Reshaping a nanobody against the cyclophilin-type domain of sll0408

The surface this nanobody covers is built mostly from loops and a few strands, with aromatic and aliphatic side chains set among charged ones, many of them acidic. It belongs to the cyclophilin-type domain of sll0408, a putative thylakoid lumen peptidyl-prolyl cis-trans isomerase from Synechocystis sp. Every structure and outcome here is a computed prediction, untested by experiment.

Target: GRATVEMTTNKGPLTIVVDGYSAPINAGNFVDLVQRKFYDGLPFIRSEDFFVTQAGDPPGPEAGFIDPQTKEYRAIPLEILVKGEEGPIYGMTLEDAGMYLPELALPFNAYGAIALARPETEPNGGSSQFFFFKFDTELTPPGFNLMDGRYSVFGYVVDGKETLEQLSEGDKIVSAKVISGADNLVNGN

Starting nanobody: QLQLVESGGGLVQAGGSMRLSCAASRNIGTFLIGWHRQAPGKQRELVAKILLDRTKYADSVKGRFTISRDNTKNTVYLQMNSLKVEDTAVYYCAAADFRSLEYYWGQGTQVTVSS

In silico complex, binder last:
């Protein structure tokens, strides 16, 4: 199901709805990390106008979440659902899967899409880092987003887009909490 | 890896024109390319961006500045006309790669507009 997360930043609040129907693994991972307070106090590590605002890099040498039970980096697969398909494609971009111009369940065509960050060469290398896409209709009109099929969108900012526009590198997530829907998701992984 | 090198800056009188160039070390045809500027004591601000054939300008430069590209030379230009003293700044080229999520900055070129 869907869950709602309130993320409070030093520039104001964001309300994020994540979609466990279309992105069960990535939405579940995000909610799990919010419930662990993993993001509390973490900085936005970059923010570029008309591109992305990124956060979720923990302190220390690891670029993601080290599960305290397994003591291992928790990697989250690339997860992309094409409309009309039975389930997401995992572990590869749609380009690598030979799919051209498919309609996606969770496209980057809305300002404030939230997606899991990953190294370009490692589709399954994402963990805790996420980015918001800051869509500009003059530059990237609906249906022409170059990131569709390459990154795992798992939700959208539904309130606080002015806050998102004001975030700069070094701003901080003060806190994040699930305000509804946590029981509607597969538990975080 | 991508290197961006700005050129074309210098001293110009108010009302004059100047063209800045941003040479990229490899093909940037699908990158979001932008010009930014930072005046003394101020924060860096957007001037213009280009993606494919689409452009966007800051309100302060609309009608006076034009961003363009020549993909055969891996170069993006900023044509600046009707320059004002408040256009004095260091101008930076930036490039965003949507495939890798990498963002690159040049070293900047000084533009000084004298009255």
């Amino acid at each position: 199901g869907r869950a709602t997360v309130e993320m409070t930043t030093n520039k104001g609040p964001l309300t994020i709805v994540v979609d466990g129907y279309s992105a069960p693994i990535n939405a579940g991972n995000f909610v799990d990390l919010v419930q662990r307070k993993f993001y509390d106090g973490l900085p936005f590590i970059r923010s570029e106008d008309f591109f992305v605002t990124q956060a979720g890099d923990p302190p220390g040498p690891e670029a993601g979440f080290i599960d305290p039970q397994t003591k291992e980096y928790r990697a989250i697969p690339l997860e992309i659902l094409v409309k009309g398909e039975e389930g997401p494609i995992y572990g590869m971009t749609l380009e690598d899967a030979g799919m051209y111009l498919p309609e996606l369940a969770l496209p980057f065509n809305a300002y404030g899409a939230i997606a899991l960050a990953r190294p370009e060469t490692e589709p399954n290398g994402g963990s805790s880092q996420f980015f918001f896409f800051k869509f500009d209709t003059e530059l990237t009109p609906p249906g022409f987003n170059l990131m569709d099929g390459r990154y795992s969108v798992f939700g959208y900012v539904v309130d606080g887009k002015e806050t998102l526009e004001q975030l700069s590198e070094g701003d901080k997530i003060v806190s994040a909490k699930v305000i509804s829907g946590a029981d509607n998701l597969v538990n975080g992984n | 890896q991508l290197q961006l090198v700005e050129s074309g800056g210098g001293l110009v009188q108010a009302g004059g024109s100047m063209r800045l160039s941003c040479a990229a070390s490899r093909n940037i045809g699908t990158f979001l390319i932008g010009w930014h500027r930072q005046a003394p004591g101020k924060q860096r601000e957007l001037v213009a961006k280009i993606l494919l054939d689409r452009t966007k300008y800051a309100d302060s430069v609309k009608g006076r500045f034009t961003i363009s590209r020549d993909n055969t030379k891996n170069t993006v230009y900023l044509q600046m006309n009707s320059l004002k003293v408040e256009d004095t700044a260091v101008y930076y080229c930036a490039a965003a790669d949507f495939r890798s999520l990498e963002y690159y900055w040049g070293q900047g070129t000084q533009v000084t507009v004298s009255s």

Numbering runs sequentially along each chain and follows no antibody scheme. At the start, the binder's CDR3 lays Phe98, Leu101 and Tyr103 against a patch that includes target Phe51, Phe131 and Met147, while its Arg99 pairs with target Glu95. CDR2 meets the target loop around Leu139, and CDR1 touches target Phe50. Each design is made from, and compared with, the baseline, meaning the best design so far.

1. What happens when CDR3 takes p.Ala96Met, p.Leu101Gln and p.Tyr103Arg? The combination is computed to be strongly unfavorable, and no reliable pose emerges. In the baseline, binder Leu101 rests on target Phe131, Met147 and Tyr151, while binder Ala96 and Tyr103 touch target Phe51. Polar or bulkier replacements plausibly suit this greasy patch poorly, though no single change can be blamed.

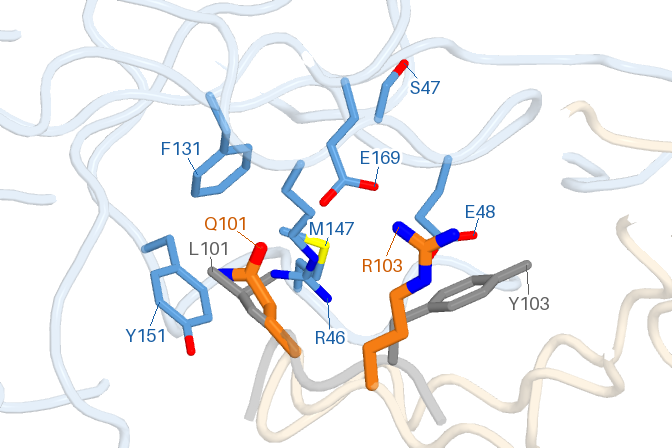
The changes p.Leu101Gln and p.Tyr103Arg are shown with target Arg46, Glu48, Phe131 and Tyr151, with old side chains gray, new ones orange and target residues blue. Dashes in these pictures mark polar contacts in a single prediction; some don't hold up in repeat predictions, and the text doesn't count them.

2. How do p.Leu101Thr, p.Glu102Asp and p.Tyr103Asp fare? They are computed to be very unfavorable, leaving the binder's placement uncertain. Binder Glu102 only grazes the target, so the likelier costs are a smaller side chain at 101 and an acid replacing the ring beside target Glu48.

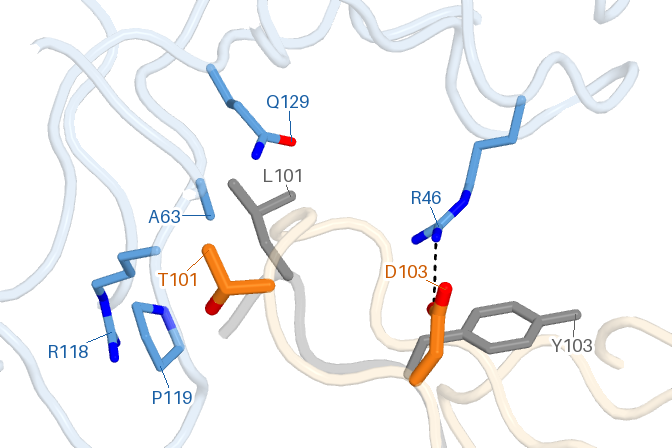
With the old binder laid onto the new pose, p.Leu101Thr and p.Tyr103Asp appear with target Arg46, Arg118 and Gln129.

3. What about p.Thr30Asp in CDR1, with p.Phe98Met and p.Tyr103Phe in CDR3? This design is computed to be favorable and becomes the baseline. Binder Asp30 settles against target Leu146, which threonine only brushes. Binder Met98 keeps target Phe51, Phe133 and Met147, trading Leu146 for Asn145. Binder Phe103 retains target Glu48 and Phe51, suggesting the hydroxyl is dispensable. CDR2 also gains target Phe144, and the credit belongs to the set.

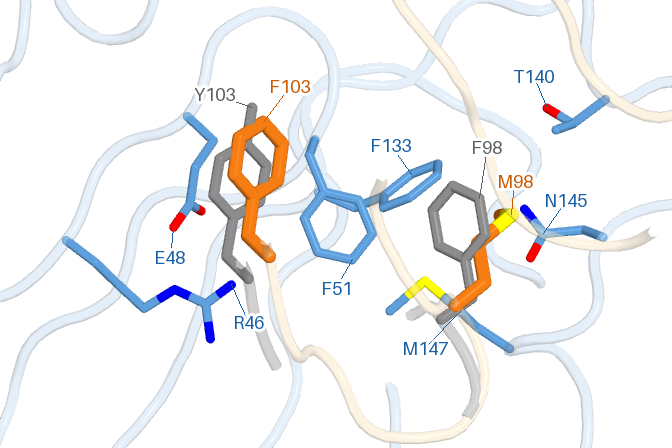
Target Glu48, Phe51, Phe133 and Met147 accompany p.Phe98Met and p.Tyr103Phe.

4. Where do p.Leu52Phe, p.Ser100Asn and p.Leu101Met lead? The result is computed to be about neutral, so the baseline stays. Binder Phe52 adds target Leu146, binder Met101 adds target Val52 and Met147, and binder Asn100 remains on target Glu120. Packing lost elsewhere, on target Phe50 and Leu139, may offset these gains.

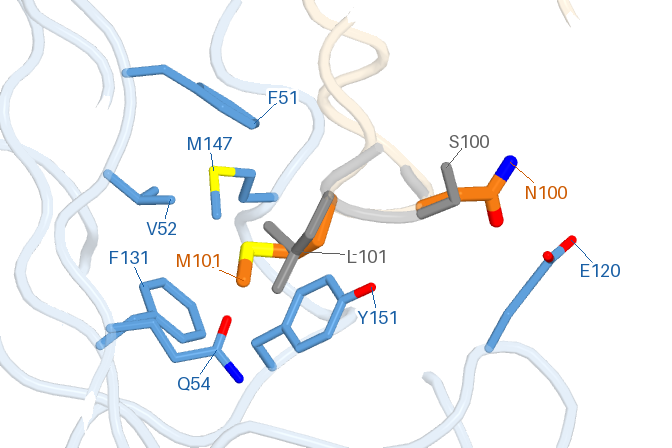
Here p.Leu101Met and p.Ser100Asn appear with target Val52, Glu120, Phe131 and Met147.

5. What do three aromatic changes, p.Arg54Phe, p.Lys56Trp and p.Ser100Tyr, bring? Their effect is computed to be strongly unfavorable, with no dependable pose. They remove binder Arg54, which lies along target Leu139, Pro141 and Phe144, and the salt bridge from binder Lys56 to target Asp136. Large neutral rings may fit this partly acidic loop badly.

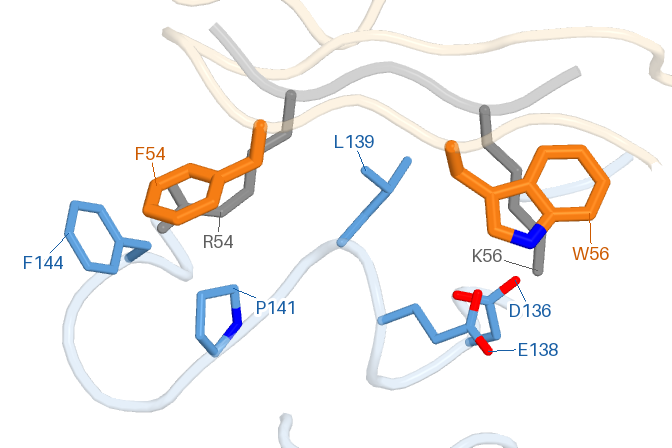
The changes p.Arg54Phe and p.Lys56Trp are drawn with target Asp136, Glu138, Leu139 and Pro141.

6. How does the binder respond to p.Leu52Gly, p.Met98Phe and p.Leu101Ile? The set is computed to make little difference and is not kept. Binder Gly52 lets go of target Phe144, while binder Phe98 covers much the same patch as methionine. Binder Ile101 keeps the backbone hydrogen bond to target Arg46 and spreads onto target Phe51, Val52 and Met147. Both CDR3 sites seem to accept some hydrophobic variety.

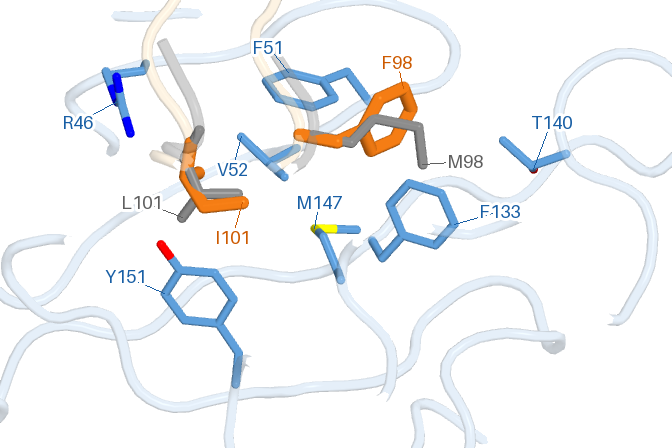
Target Arg46, Phe51, Val52 and Met147 are shown with p.Leu101Ile and p.Met98Phe.

7. What does p.Leu32Phe do alone in CDR1? It is computed to be probably unfavorable. The ring keeps target Phe50 and reaches Phe135, but binder Lys49, Leu51 and Leu52 lose their packing on target Phe50, Leu139 and Phe144, respectively. Extra bulk here may nudge CDR2 out of position.

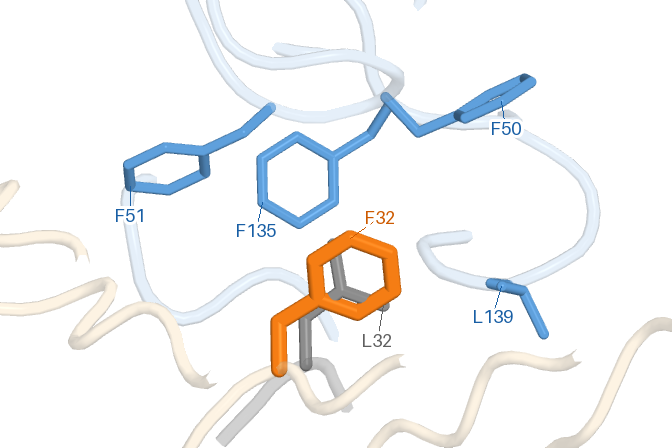
The change p.Leu32Phe appears with target Phe50, Phe51, Phe135 and Leu139.

8. And p.Leu52Gly with p.Arg54Leu and p.Phe103Leu? Together they are computed to be unfavorable. Binder Gly52 loses target Phe144, yet both leucines touch the same target residues as their predecessors, so the contacts explain little. Losing the arginine's charge or the phenylalanine's flat face could matter.

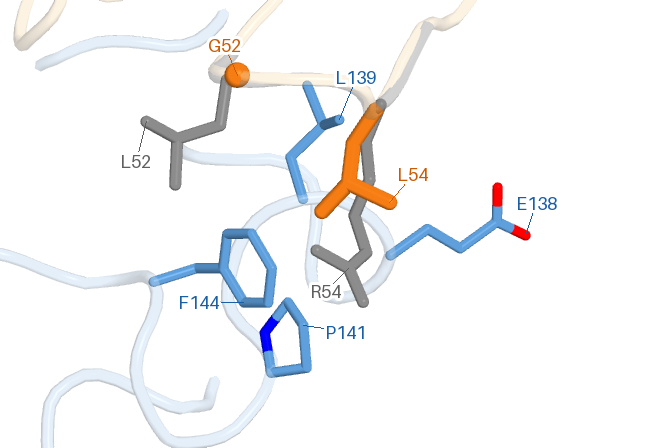
Target Glu138, Leu139, Pro141 and Phe144 accompany p.Arg54Leu and p.Leu52Gly.

9. What follows from p.Leu51Ser, p.Thr55Ile and p.Arg99Tyr? The design is computed to be highly unfavorable and cannot be placed with confidence. In the baseline, binder Arg99 forms a salt bridge with target Glu95, which tyrosine cannot reproduce, and binder Leu51 leans on target Leu139 and Thr140. Either loss could be responsible, whereas binder Thr55 has hardly any contact to lose.

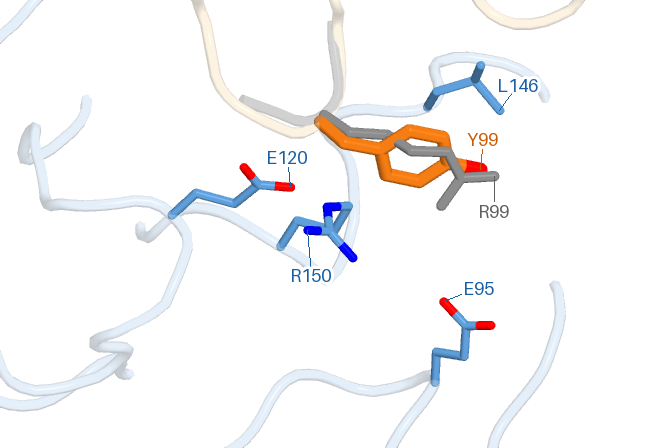
Here p.Arg99Tyr is drawn with target Glu95, Glu120, Leu146 and Arg150.

10. What is the effect of p.Arg54Ile by itself? This CDR2 change is computed to be strongly unfavorable. Isoleucine holds target Leu139 but loses Pro141 and Phe144, and binder Asp30 comes away from target Leu146. Arginine's reach, perhaps helped by its charge near an acidic stretch, seems to suit this loop better than a short branched chain.

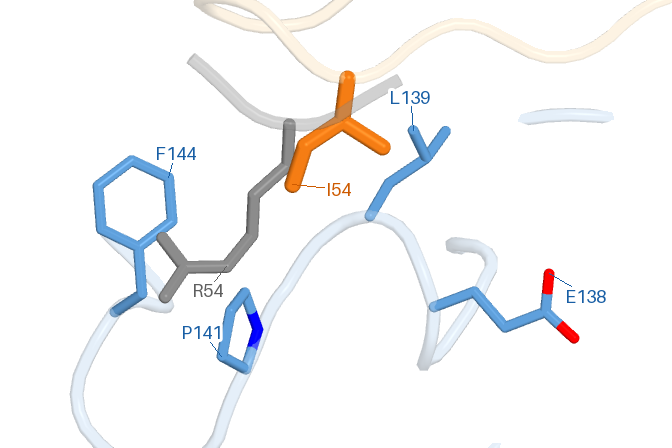
The change p.Arg54Ile is shown with target Glu138, Leu139, Pro141 and Phe144.

11. How do p.Lys49Tyr, p.Arg54Glu and p.Leu101Met compare with the baseline? They are computed to be unfavorable, with some doubt. Binder Tyr49 turns a salt bridge with target Asp136 into a hydrogen bond, and binder Glu54 retains only target Leu139. Binder Met101 packs more widely than leucine, which might cushion the losses in CDR2.

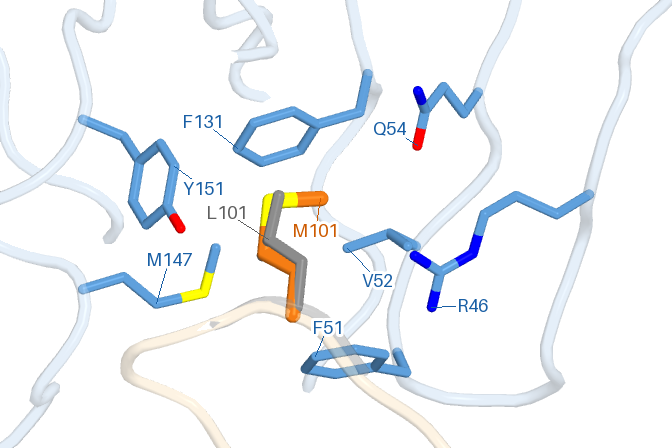
Target Phe51, Val52, Phe131, Met147 and Tyr151 appear with p.Leu101Met.

12. What comes of p.Leu32Tyr, p.Leu51Ala and p.Arg54Leu? This trio is computed to be probably unfavorable. Binder Tyr32 leaves target Phe50 for Phe135 and Thr140, and hydrogen bonds to the backbone of target Phe144. Binder Ala51 only skims the loop, while binder Leu54 preserves arginine's packing without its charge. The new hydrogen bond apparently does not repay what is given up.

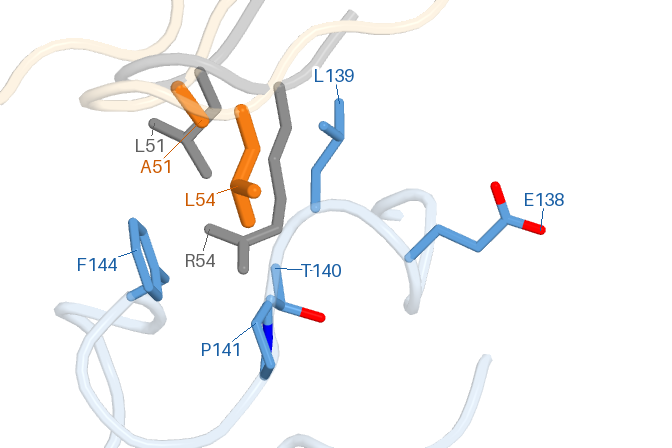
The changes p.Arg54Leu and p.Leu51Ala are drawn with target Leu139, Thr140, Pro141 and Phe144.

13. What if the only change is p.Arg54Gly? It is computed to be very unfavorable, and no trustworthy pose remains. Glycine offers no side chain to target Leu139, Pro141 or Phe144, and it may also loosen the CDR2 backbone.

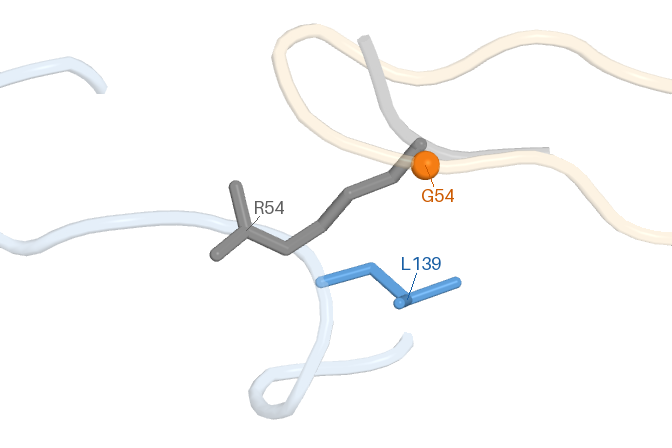
With the old binder laid onto the new pose, p.Arg54Gly appears with target Leu139.

14. Where do p.Gly34Val, p.Lys56Arg and p.Met98Trp leave the binder? Their net effect is computed to be roughly neutral, and they are not carried forward. Binder Val34 meets target Phe50, and binder Arg56 bridges both Asp136 and Glu138 of the target. Binder Trp98 exchanges target Phe133 and Asn145 for Leu146 and Arg150. Contacts lost by binder Asp30, Lys49 and Leu51 may cancel any benefit.

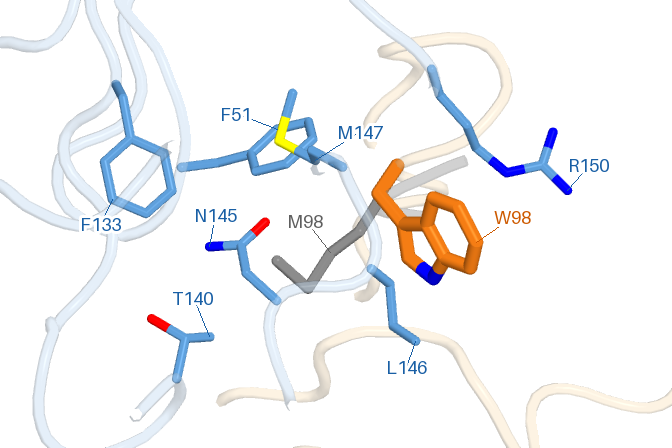
Target Phe51, Leu146, Met147 and Arg150 accompany p.Met98Trp.

15. What happens with p.Leu52Gly, p.Lys56Ser and p.Glu102Arg? The combination is computed to be favorable, and all three enter the baseline. Binder Arg102 gains a salt bridge to target Glu120. Binder Ser56 gives up the bridge to target Asp136 and rests on target Leu139, while binder Gly52 releases target Phe144. The new charge pair is a plausible cause, but no design isolates it.

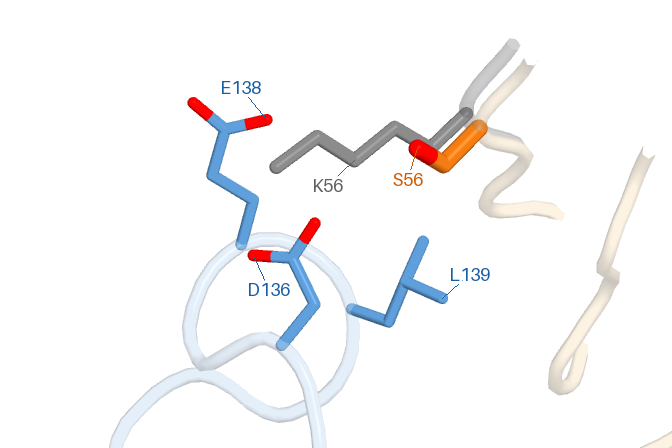
Here p.Lys56Ser is shown with target Asp136, Glu138 and Leu139.

16. How does this baseline take p.Arg54Asn, p.Met98Val and p.Leu101Met? The outcome is computed to be strongly unfavorable. Binder Asn54 loses target Pro141, and binder Val98 shifts from target Asn145 and Met147 to Phe51 and Leu146. The bridge between binder Arg99 and target Glu95 also disappears. Shortening two long side chains seems to outweigh the broader packing of binder Met101.

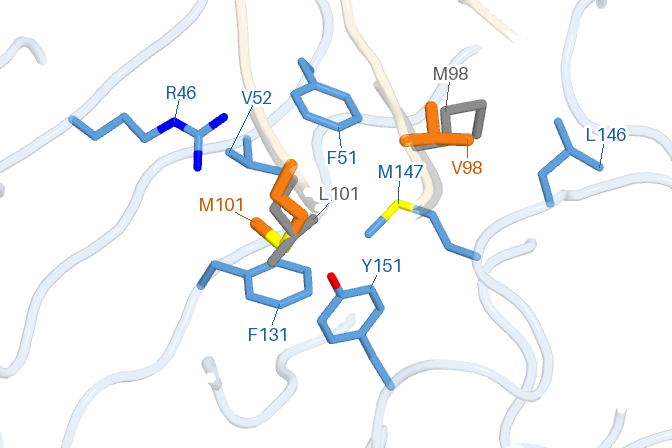
The changes p.Leu101Met and p.Met98Val appear with target Phe51, Phe131, Leu146 and Met147.

17. What does p.Leu32Ile do alone? It is computed to be favorable and joins the baseline. Isoleucine keeps target Phe50 and drops the contact leucine makes with target Phe135 in the preceding baseline. No added contact explains the gain. A compact branched shape may simply fit better, consistent with the probable setbacks of designs carrying rings here.

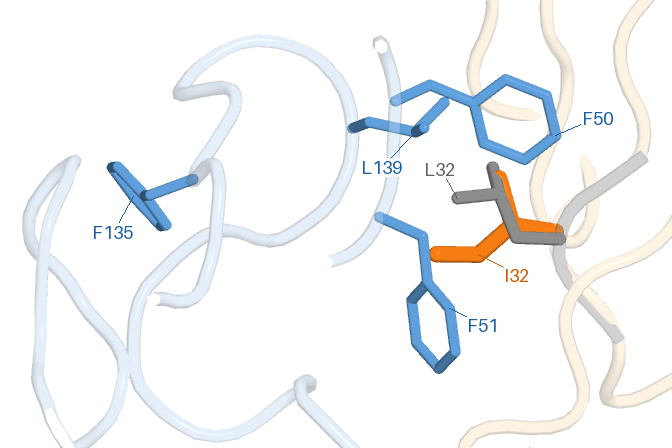
Target Phe50, Phe51, Phe135 and Leu139 are drawn with p.Leu32Ile.

18. What about p.Phe103Lys? The change is computed to be highly unfavorable. Lysine forms a salt bridge with target Glu48 and still touches target Phe51, but loses target Phe50. Binder Ala94 also leaves that ring, and binder His36 loses its hydrogen bond to target Asp49. A charge pair, which must compete with water, seems a poor substitute for aromatic packing here.

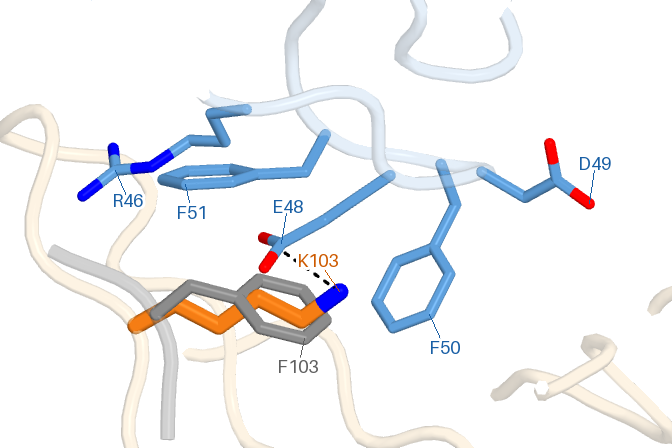
The change p.Phe103Lys is shown with target Glu48, Asp49, Phe50 and Phe51.

19. How does p.Asp97Ile fare in CDR3? It is computed to be strongly unfavorable. Both side chains merely brush target Phe51, so direct contact does not account for it. Binder Asp30, His36 and Ala94 all lose contacts, suggesting that aspartate helps hold the loop in a shape that seats the rest of the binder.

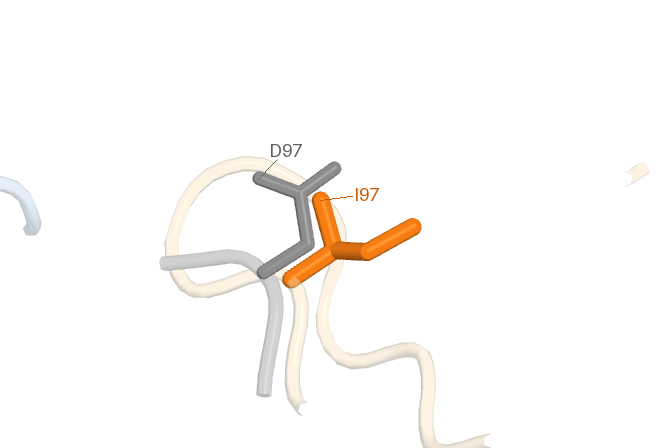
The change p.Asp97Ile is shown with no target residue close enough to be drawn.

The best design overall is design 17, computed to be far more favorable than the start, with a confidently predicted interface. It carries p.Thr30Asp, p.Leu32Ile, p.Leu52Gly, p.Lys56Ser, p.Phe98Met, p.Glu102Arg and p.Tyr103Phe.

Final nanobody: QLQLVESGGGLVQAGGSMRLSCAASRNIGDFIIGWHRQAPGKQRELVAKILGDRTSYADSVKGRFTISRDNTKNTVYLQMNSLKVEDTAVYYCAAADMRSLRFYWGQGTQVTVSS

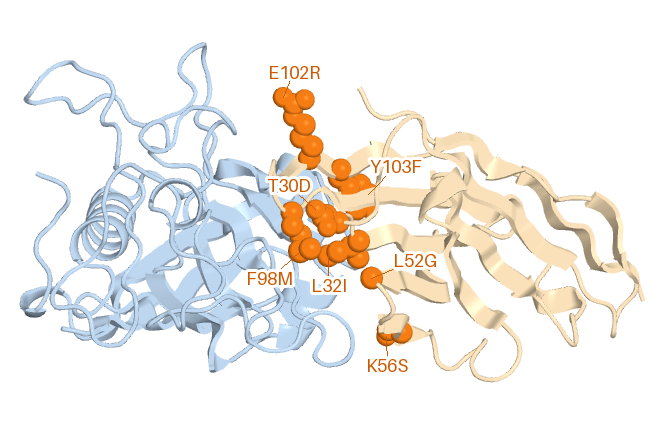
The whole final complex shows the target in pale blue and the binder in pale orange, with side chains that differ from the start as orange spheres.

What, then, does this target want? The predictions favor hydrophobic cover for target Phe50 and Phe51, with isoleucine at binder position 32 and an aromatic ring at 103. They favor sizeable nonpolar side chains at binder positions 98 and 101, facing target Met147, Phe131 and Tyr151. Around this core they favor binder Arg54 along target Leu139 and Pro141, and binder Asp97 despite its scant contact. The best design also retains salt bridges from binder Lys49 and Arg99 to target Asp136 and Glu95, respectively. Binder Asp30, Gly52, Ser56 and Arg102 are supported only as parts of combinations, and the Arg102 bridge is not among the final contacts.

The predictions argue against shortening binder Arg54, placing a charge at 103 or putting isoleucine at 97, and less certainly against polar side chains at 101 or rings at 32. They also show that an added contact or salt bridge need not improve a design, especially when packing is lost elsewhere.